# Nanobody replacements at the ApaG interface

A lone lysine stands among the small nonpolar residues and threonines of the β-sheet site that this nanobody covers on protein ApaG from *Vibrio atlanticus*. All structures and outcomes here are computed predictions, not measurements.

Target: MDISTPCIKCQVHSKYIEEQSEPSKNRYVFAYIITIKNLSKTTVQLMSRSWLITDSNGKQLTIEGDGVVGQQPVIEANDEYTYTSGTVIETPVGVMQGHYVMTDHKGIDFITEVDPFRLAIPNILN

Starting nanobody: QLQLVESGGGLVQPGGSLRLSCEASGFTVSKYFMYWYRQAPGKQRELVAFIDPDGDTYYADSVKGRFTISRDNAKNTVYLQMNSLRPEDTAIYYCAKAGIEGRGWEEYWGKGTPVTVSS

Backbone model:
């Protein structure tokens, strides 16, 4: 972690989407709502994302791509950007983690880590 | 055939109100995230509000307290009530649907309805 990089905080809320899931076919759909807060005094831009998803069987899936939801948003100083996305896993519980590649106001790339967060159906005991 | 039809936009003075409607066909609005986005000329697209399948809502800070998203499942329609309108609310407002289609998260966008707030 580079202390000299812009200060970015990510808040994540995940939700099980029962209406799009089929547990009888090991299909569990989760949405995640992410708010990316630019706590620095200069503009940043999100360039790409990288996700690691681990289900309860230990199966891992890596997802990488440019932008989020079809955009490479510019996030002004002291502003934020919220988006939604989702994924399908084969178990009722999993963990998601990863990072964004972002650029600072000088065009220099930096990494913003996203702390691991849980994907779980309601009322599940670890 | 999947379709989103926005209506209710127009020209309004500051402090006024408008109610936008988004009538959906080809899918059930309550199964998906339903959104209002807006885009002013030369600006990036901005999320305004969404309502999820559970009926939970989100609002951008710039509209919180002034705008309300709702849906009528019997009419398969999503609304955006916009009160206390300001010139900076001027934009094309788009209805959008998002969720998992097959194995991927996908978004579908309406054609938009223009809103102009001018003094």
């Amino acid at each position: 972690m580079d202390i000299s990089t812009p200060c970015i905080k990510c808040q994540v809320h995940s939700k099980y989407i029962e209406e799009q899931s089929e547990p009888s076919k090991n299909r569990y759909v989760f949405a995640y709502i992410i708010t990316i807060k630019n706590l620095s005094k200069t503009t940043v831009q999100l360039m790409s994302r990288s996700w690691l998803i681990t289900d309860s069987n230990g199966k891992q899936l890596t997802i990488e791509g440019d932008g989020v939801v079809g955009q490479q948003p510019v996030i002004e100083a002291n502003d934020e950007y919220t988006y939604t996305s989702g994924t399908v896993i084969e178990t009722p519980v999993g963990v998601m983690q990863g990072h964004y590649v972002m650029t600072d106001h000088k065009g220099i790339d930096f990494i913003t880590e996203v702390d691991p967060f849980r994907l779980a159906i309601p009322n599940i005991l670890n | 055939q999947l379709q989103l039809v926005e209506s209710g936009g127009g020209l309004v003075q500051p402090g006024g109100s408008l109610r936008l409607s988004c009538e959906a066909s080809g899918f059930t609005v309550s199964k998906y995230f339903m959104y209002w986005y807006r885009q002013a000329p030369g600006k990036q697209r901005e999320l305004v509000a969404f309502i999820d399948p559970d009926g939970d809502t989100y609002y951008a800070d710039s509209v919180k307290g002034r705008f309300t998203i709702s849906r009528d499942n019997a009419k398969n329609t999503v609304y955006l009530q916009m009160n206390s309108l300001r010139p900076e609310d001027t934009a094309i407002y788009y209805c959008a649907k998002a969720g998992i289609e097959g194995r991927g998260w996908e978004e579908y966008w309406g054609k938009g309805t223009p809103v102009t707030v001018s003094s």

Numbering is sequential along each chain and follows no antibody scheme. Initially, the binder's CDR2 loop meets that lysine, Lys15, its CDR1 lies beside target Glu19 and Gln20, and its CDR3 covers the target strand from Thr84 to Val88. Each mutant is built on, and compared with, the best design so far, called the current lead.

## 1. I100M

Binder Ile100 rests against target Val29, Gly86, Thr87 and Val88, and its backbone hydrogen-bonds to Gln20. The mutant is a better predicted binder and becomes the current lead. Met100 keeps these contacts except Gly86. Its flexible chain may fit more comfortably, but the contacts do not explain the gain.

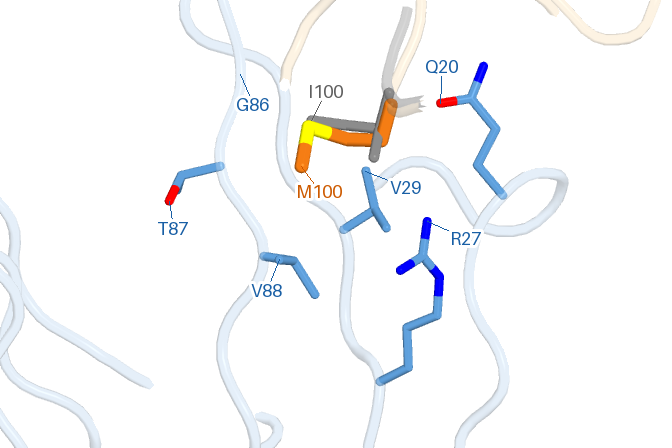
I100M, with the old side chain gray, the new one orange and target residues, including Val29 and Val88, blue. Only one of the repeated predictions is pictured each time, with dashes for its possible hydrogen bonds; only those that persist from model to model count as bonds in the text.

## 2. M100A

Binder Met100 lies over target Val29, Thr87 and Val88. With alanine, the design is about as likely to bind, by the model, and methionine stays. Ala100 retains Val29 and the backbone bond to Gln20, while binder Arg103 gains a salt bridge to target Glu90 that may offset the lost packing.

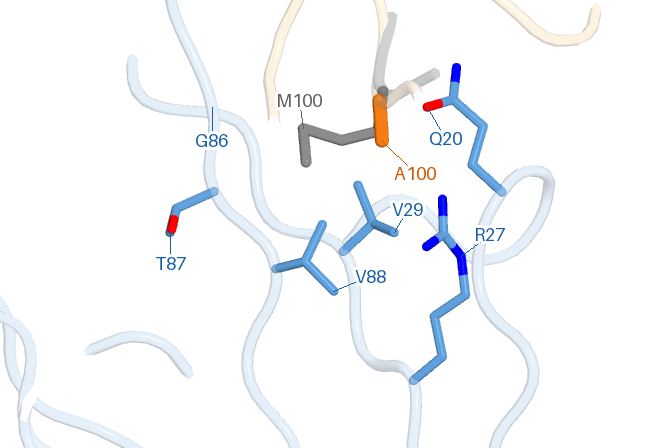
M100A beside target Gln20, Val29, Thr87 and Val88.

## 3. G99D/M100L/W105F

In the binder, Gly99 grazes target Gln20, Met100 covers the Val29 patch, and Trp105 lies against Ala31, Ser85 and Gly86. The model rates this mutant far less likely to bind. It cannot be placed reliably on the target, so no contacts show which replacement is responsible.

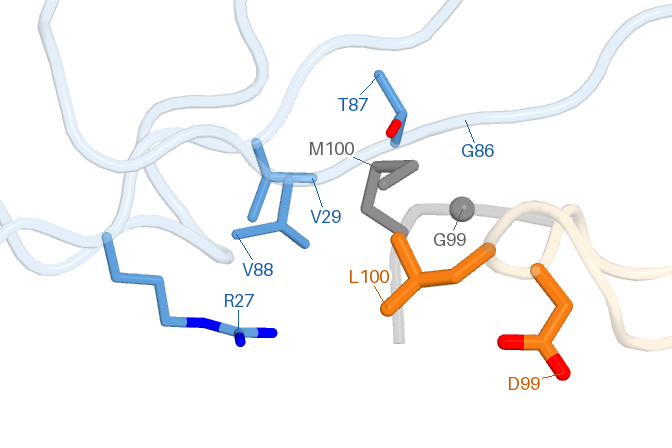
M100L and G99D near target Arg27, Val29 and Val88, with the old binder superposed on the new pose.

## 4. Y58K/M100V/W105F

Binder Tyr58 touches and hydrogen-bonds to target Thr82, while Met100 and Trp105 cover the target strand around Gly86. The result is a far poorer predicted binder, again with an uncertain placement. W105F is common to this mutant and the previous one, which makes it a suspect.

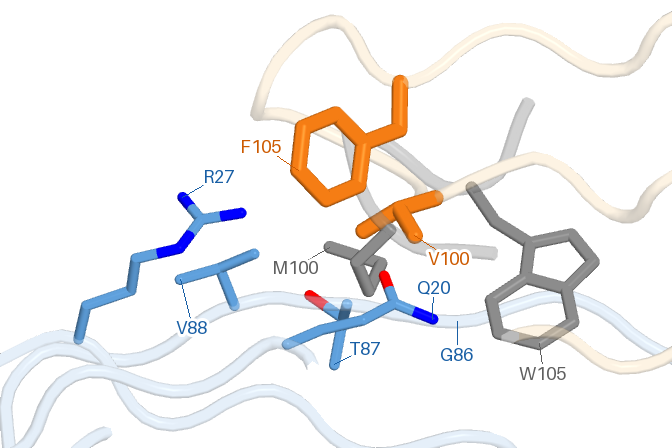
M100V and W105F near target Gly86, Thr87 and Val88, with the old binder overlaid on the new pose.

## 5. Y32A/D54Y/G99N

Binder Tyr32 and Gly99 skim target Gln20, and Asp54 forms a salt bridge with Lys15 close to Glu19. This combination is less likely to bind, by the model. Tyr54 turns to target Tyr16, and binder Lys31 loses its backbone bond to Gln20. Losing that bond or the salt bridge may contribute.

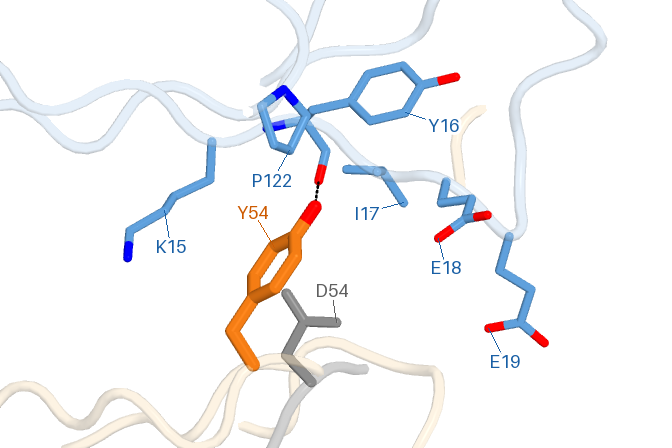
D54Y near target Lys15, Tyr16 and Glu19.

## 6. K31N/M100H

Binder Lys31 and Met100 both make backbone bonds to target Gln20, and Met100 also covers Val29, Thr87 and Val88. A poorer predicted binder results. Asn31 keeps its bond and touches target Glu19, while His100 keeps the packing but trades Gln20 for Arg27. A polar ring may suit the valines poorly, although neither replacement is isolated.

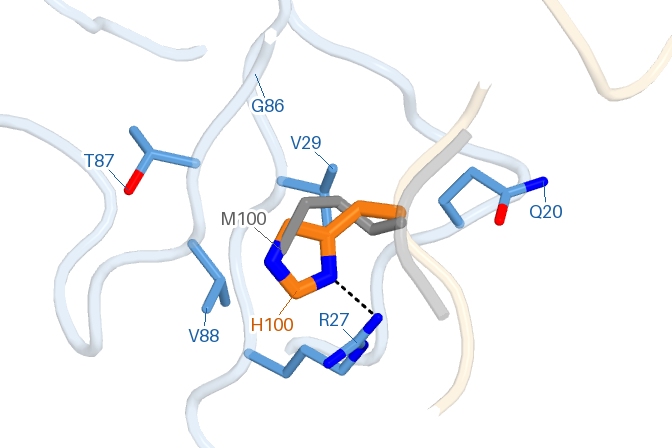
M100H among target Gln20, Arg27, Val29 and Val88.

## 7. W105L

Binder Trp105 spans target Ala31, Ser85 and Gly86. This single replacement makes the design far less likely to bind, by the model. Leu105 finds no stable contact, and hydrogen bonds to target Thr82 and Gln20 disappear. Such small target residues probably leave a shallow surface that a broad indole ring covers and leucine cannot.

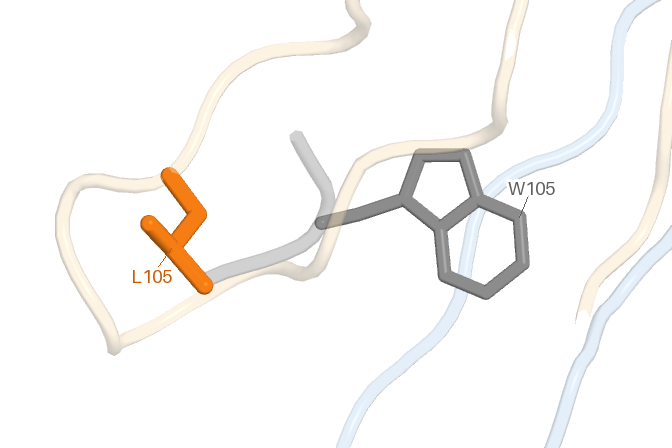
W105L, with the old binder superposed on the new pose and no target residue near enough to draw.

## 8. K31R/Y58W/E107I

Binder Lys31 bonds through its backbone to target Gln20, Tyr58 hydrogen-bonds to Thr82, and Glu107 just reaches Val69. Together the replacements give a better predicted binder, and all are carried forward. Arg31 adds a bond to the backbone of target Glu19, Trp58 leans on Thr82 without a hydrogen bond, and Ile107 settles against Val69. Added bonding and better nonpolar matching could both help.

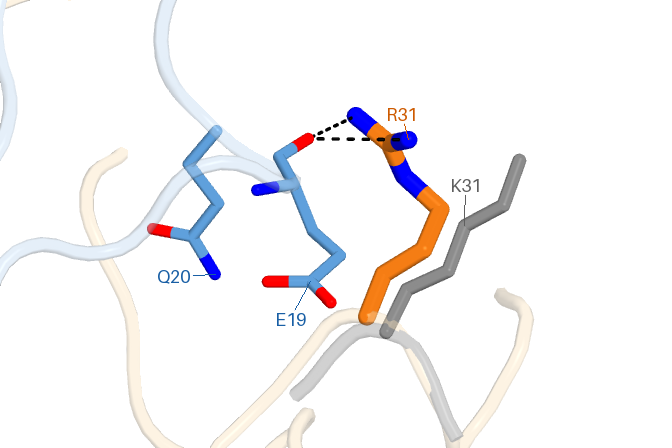
K31R beside target Glu19 and Gln20.

## 9. V29I/R31K/M100V

The binder's own Val29 has no lasting target contact, its Arg31 engages Glu19 and Gln20, and its Met100 covers target Val29 and Gly86 to Val88. The modelled likelihood of binding is essentially unchanged, so the current lead stands. Ile29 stays off the target, Lys31 gives up Glu19, and Val100 releases Gly86 and Thr87. Those contacts appear dispensable here.

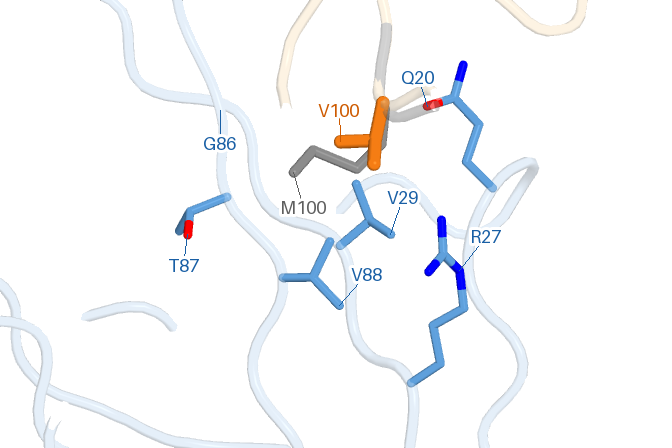
M100V near target Val29, Gly86, Thr87 and Val88.

## 10. D52W/D56S/W105F

Binder Asp52 and Asp56 form salt bridges with target Lys15, and Trp105 covers Ala31, Ser85 and Gly86. By the model, binding becomes far less likely. Trp52 spreads from target Lys15 to Ala31, Ile33 and Thr84, Ser56 hydrogen-bonds to Lys15, and Phe105 misses Ala31. The new packing probably cannot repay the lost charge pairs and smaller ring.

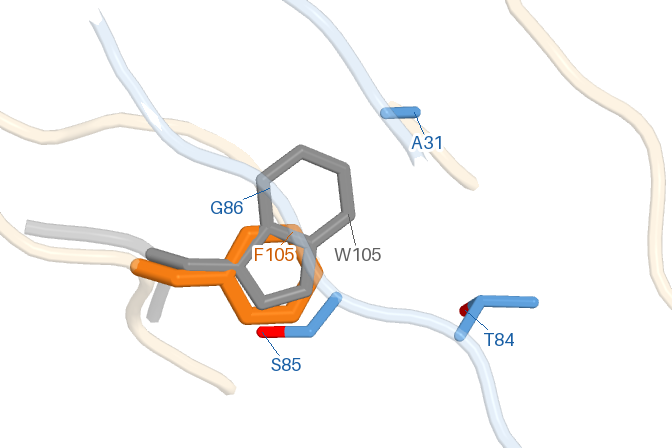
W105F over target Ala31, Thr84, Ser85 and Gly86.

## 11. R31K/M100V/R103D

Binder Arg31 engages target Glu19 and Gln20, while Met100 and Arg103 both touch Val88. The mutant is a poorer predicted binder. Lys31 and Val100 behave as in mutant 9, where they are tolerated, which points to Asp103. This short acid hardly reaches Val88 and may be unfavorable near target Glu90.

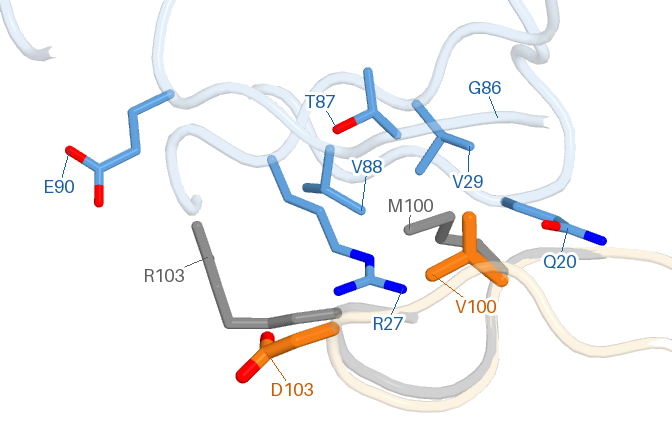
M100V and R103D near target Val29, Val88 and Glu90.

## 12. F33M/D54Y/D56T

Binder Phe33 sits on target Ile17 and Ala31, while Asp54 and Asp56 pair with Lys15. The model finds this design far less likely to bind. Met33 only brushes Ile17, Tyr54 bonds to the target backbone at Tyr16 and Glu18, and Thr56 scarcely meets Lys15. Lost aromatic packing and lost salt bridges plausibly add up.

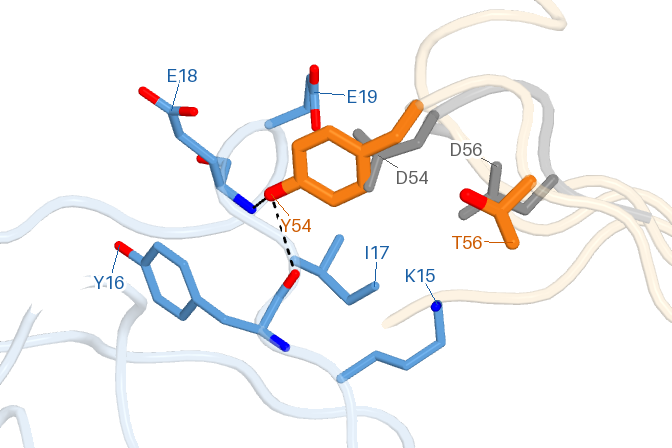
D54Y and D56T near target Lys15, Tyr16 and Glu18.

## 13. M100F/W105Y

Binder Met100 occupies the target's Val29 patch, and Trp105 extends from Ala31 to Gly86. The pair yields a far poorer predicted binder. Phe100 preserves methionine's contacts, but Tyr105 loses Ala31, and binder Arg31 and Tyr35 lose hydrogen bonds. This fits a need for tryptophan, although bulk at position 100 may also matter.

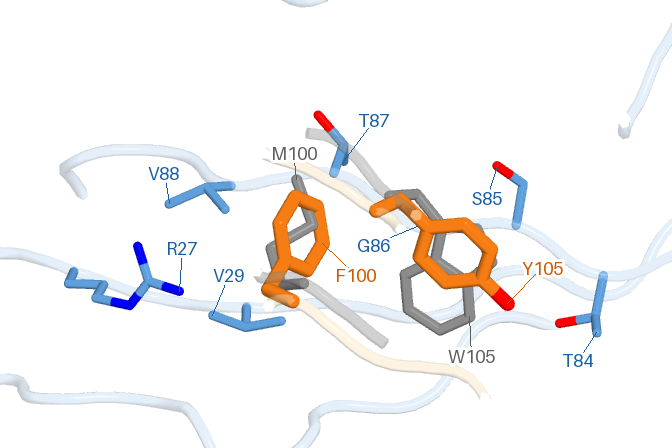
M100F and W105Y along target Val29 and Thr84 to Val88.

## 14. R31K/W58Y

Binder Arg31 bonds to target Glu19 and Gln20, and Trp58 rests on Thr82. Reverting both leaves the design less likely to bind, by the model. Lys31 loses Glu19, while Tyr58 regains its bond to Thr82. Since mutant 9 tolerates R31K, the smaller ring at position 58 is the likelier cause.

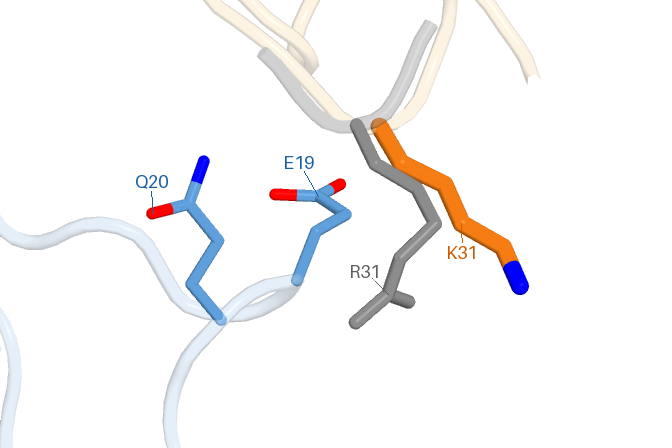
R31K beside target Glu19 and Gln20.

## 15. D56K/W58N/M100Y

Binder Asp56 pairs with target Lys15, Trp58 covers Thr82, and Met100 lies on the Val29 patch. This mutant is a far poorer predicted binder. Tyr100 keeps methionine's contacts, but neither Lys56 nor Asn58 holds onto the target. Reversing a charge near Lys15 and uncovering Thr82 are both plausible costs.

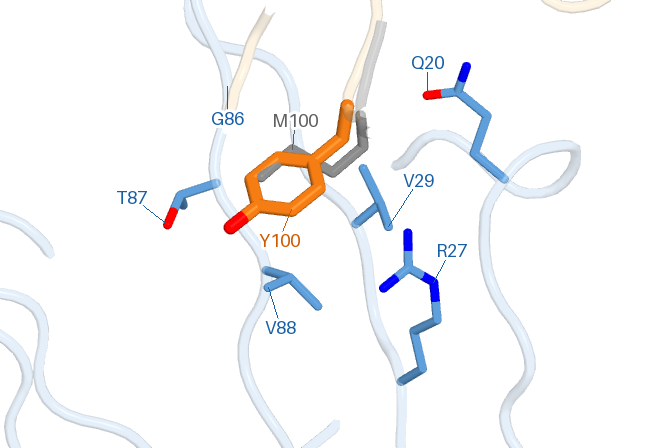
M100Y near target Gln20, Val29 and Val88.

## 16. D54S/R103Y

Binder Asp54 pairs with target Lys15 but lies near the like-charged Glu19, and Arg103 touches Val88. The mutant is slightly more likely to bind, by the model, and becomes the current lead. Ser54 hydrogen-bonds to Lys15, and Tyr103 keeps the Val88 contact. Reduced repulsion or aromatic packing could explain the small gain.

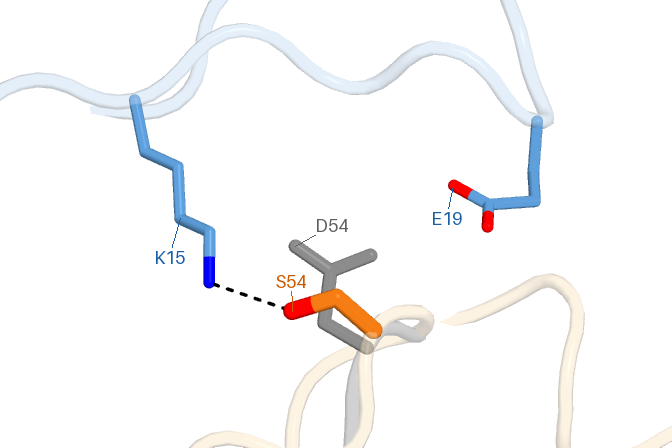
D54S beside target Lys15 and Glu19.

## The final design and what ApaG favors

Mutant 16 is the best design overall. It carries K31R/D54S/Y58W/I100M/R103Y/E107I and is a far better predicted binder than the starting nanobody.

Final nanobody: QLQLVESGGGLVQPGGSLRLSCEASGFTVSRYFMYWYRQAPGKQRELVAFIDPSGDTWYADSVKGRFTISRDNAKNTVYLQMNSLRPEDTAIYYCAKAGMEGYGWEIYWGKGTPVTVSS

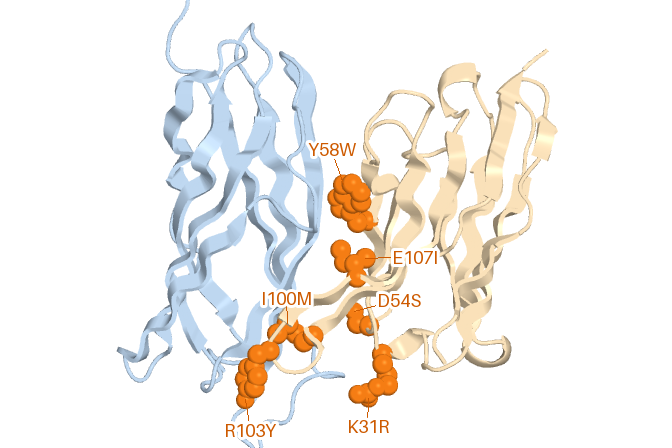
The final complex, with the target pale blue, the binder pale orange and side chains that differ from the start as orange spheres.

The predictions most clearly favor tryptophan at binder position 105, over target Ala31, Ser85 and Gly86. Combined replacements also support keeping binder Asp52 and Asp56 at target Lys15, Phe33 on Ile17 and Ala31, and Trp58 on Thr82. Binder position 100 prefers methionine to isoleucine but tolerates alanine and apparently valine. Binder Arg31, Ser54, Tyr103 and Ile107 suit their surroundings, although none is tested alone.

The predictions disfavor smaller side chains at binder position 105 and combinations that strip the Asp56 salt bridge or shrink Trp58. With less certainty, they also argue against tyrosine at 54, rings at 100 and an acid at 103.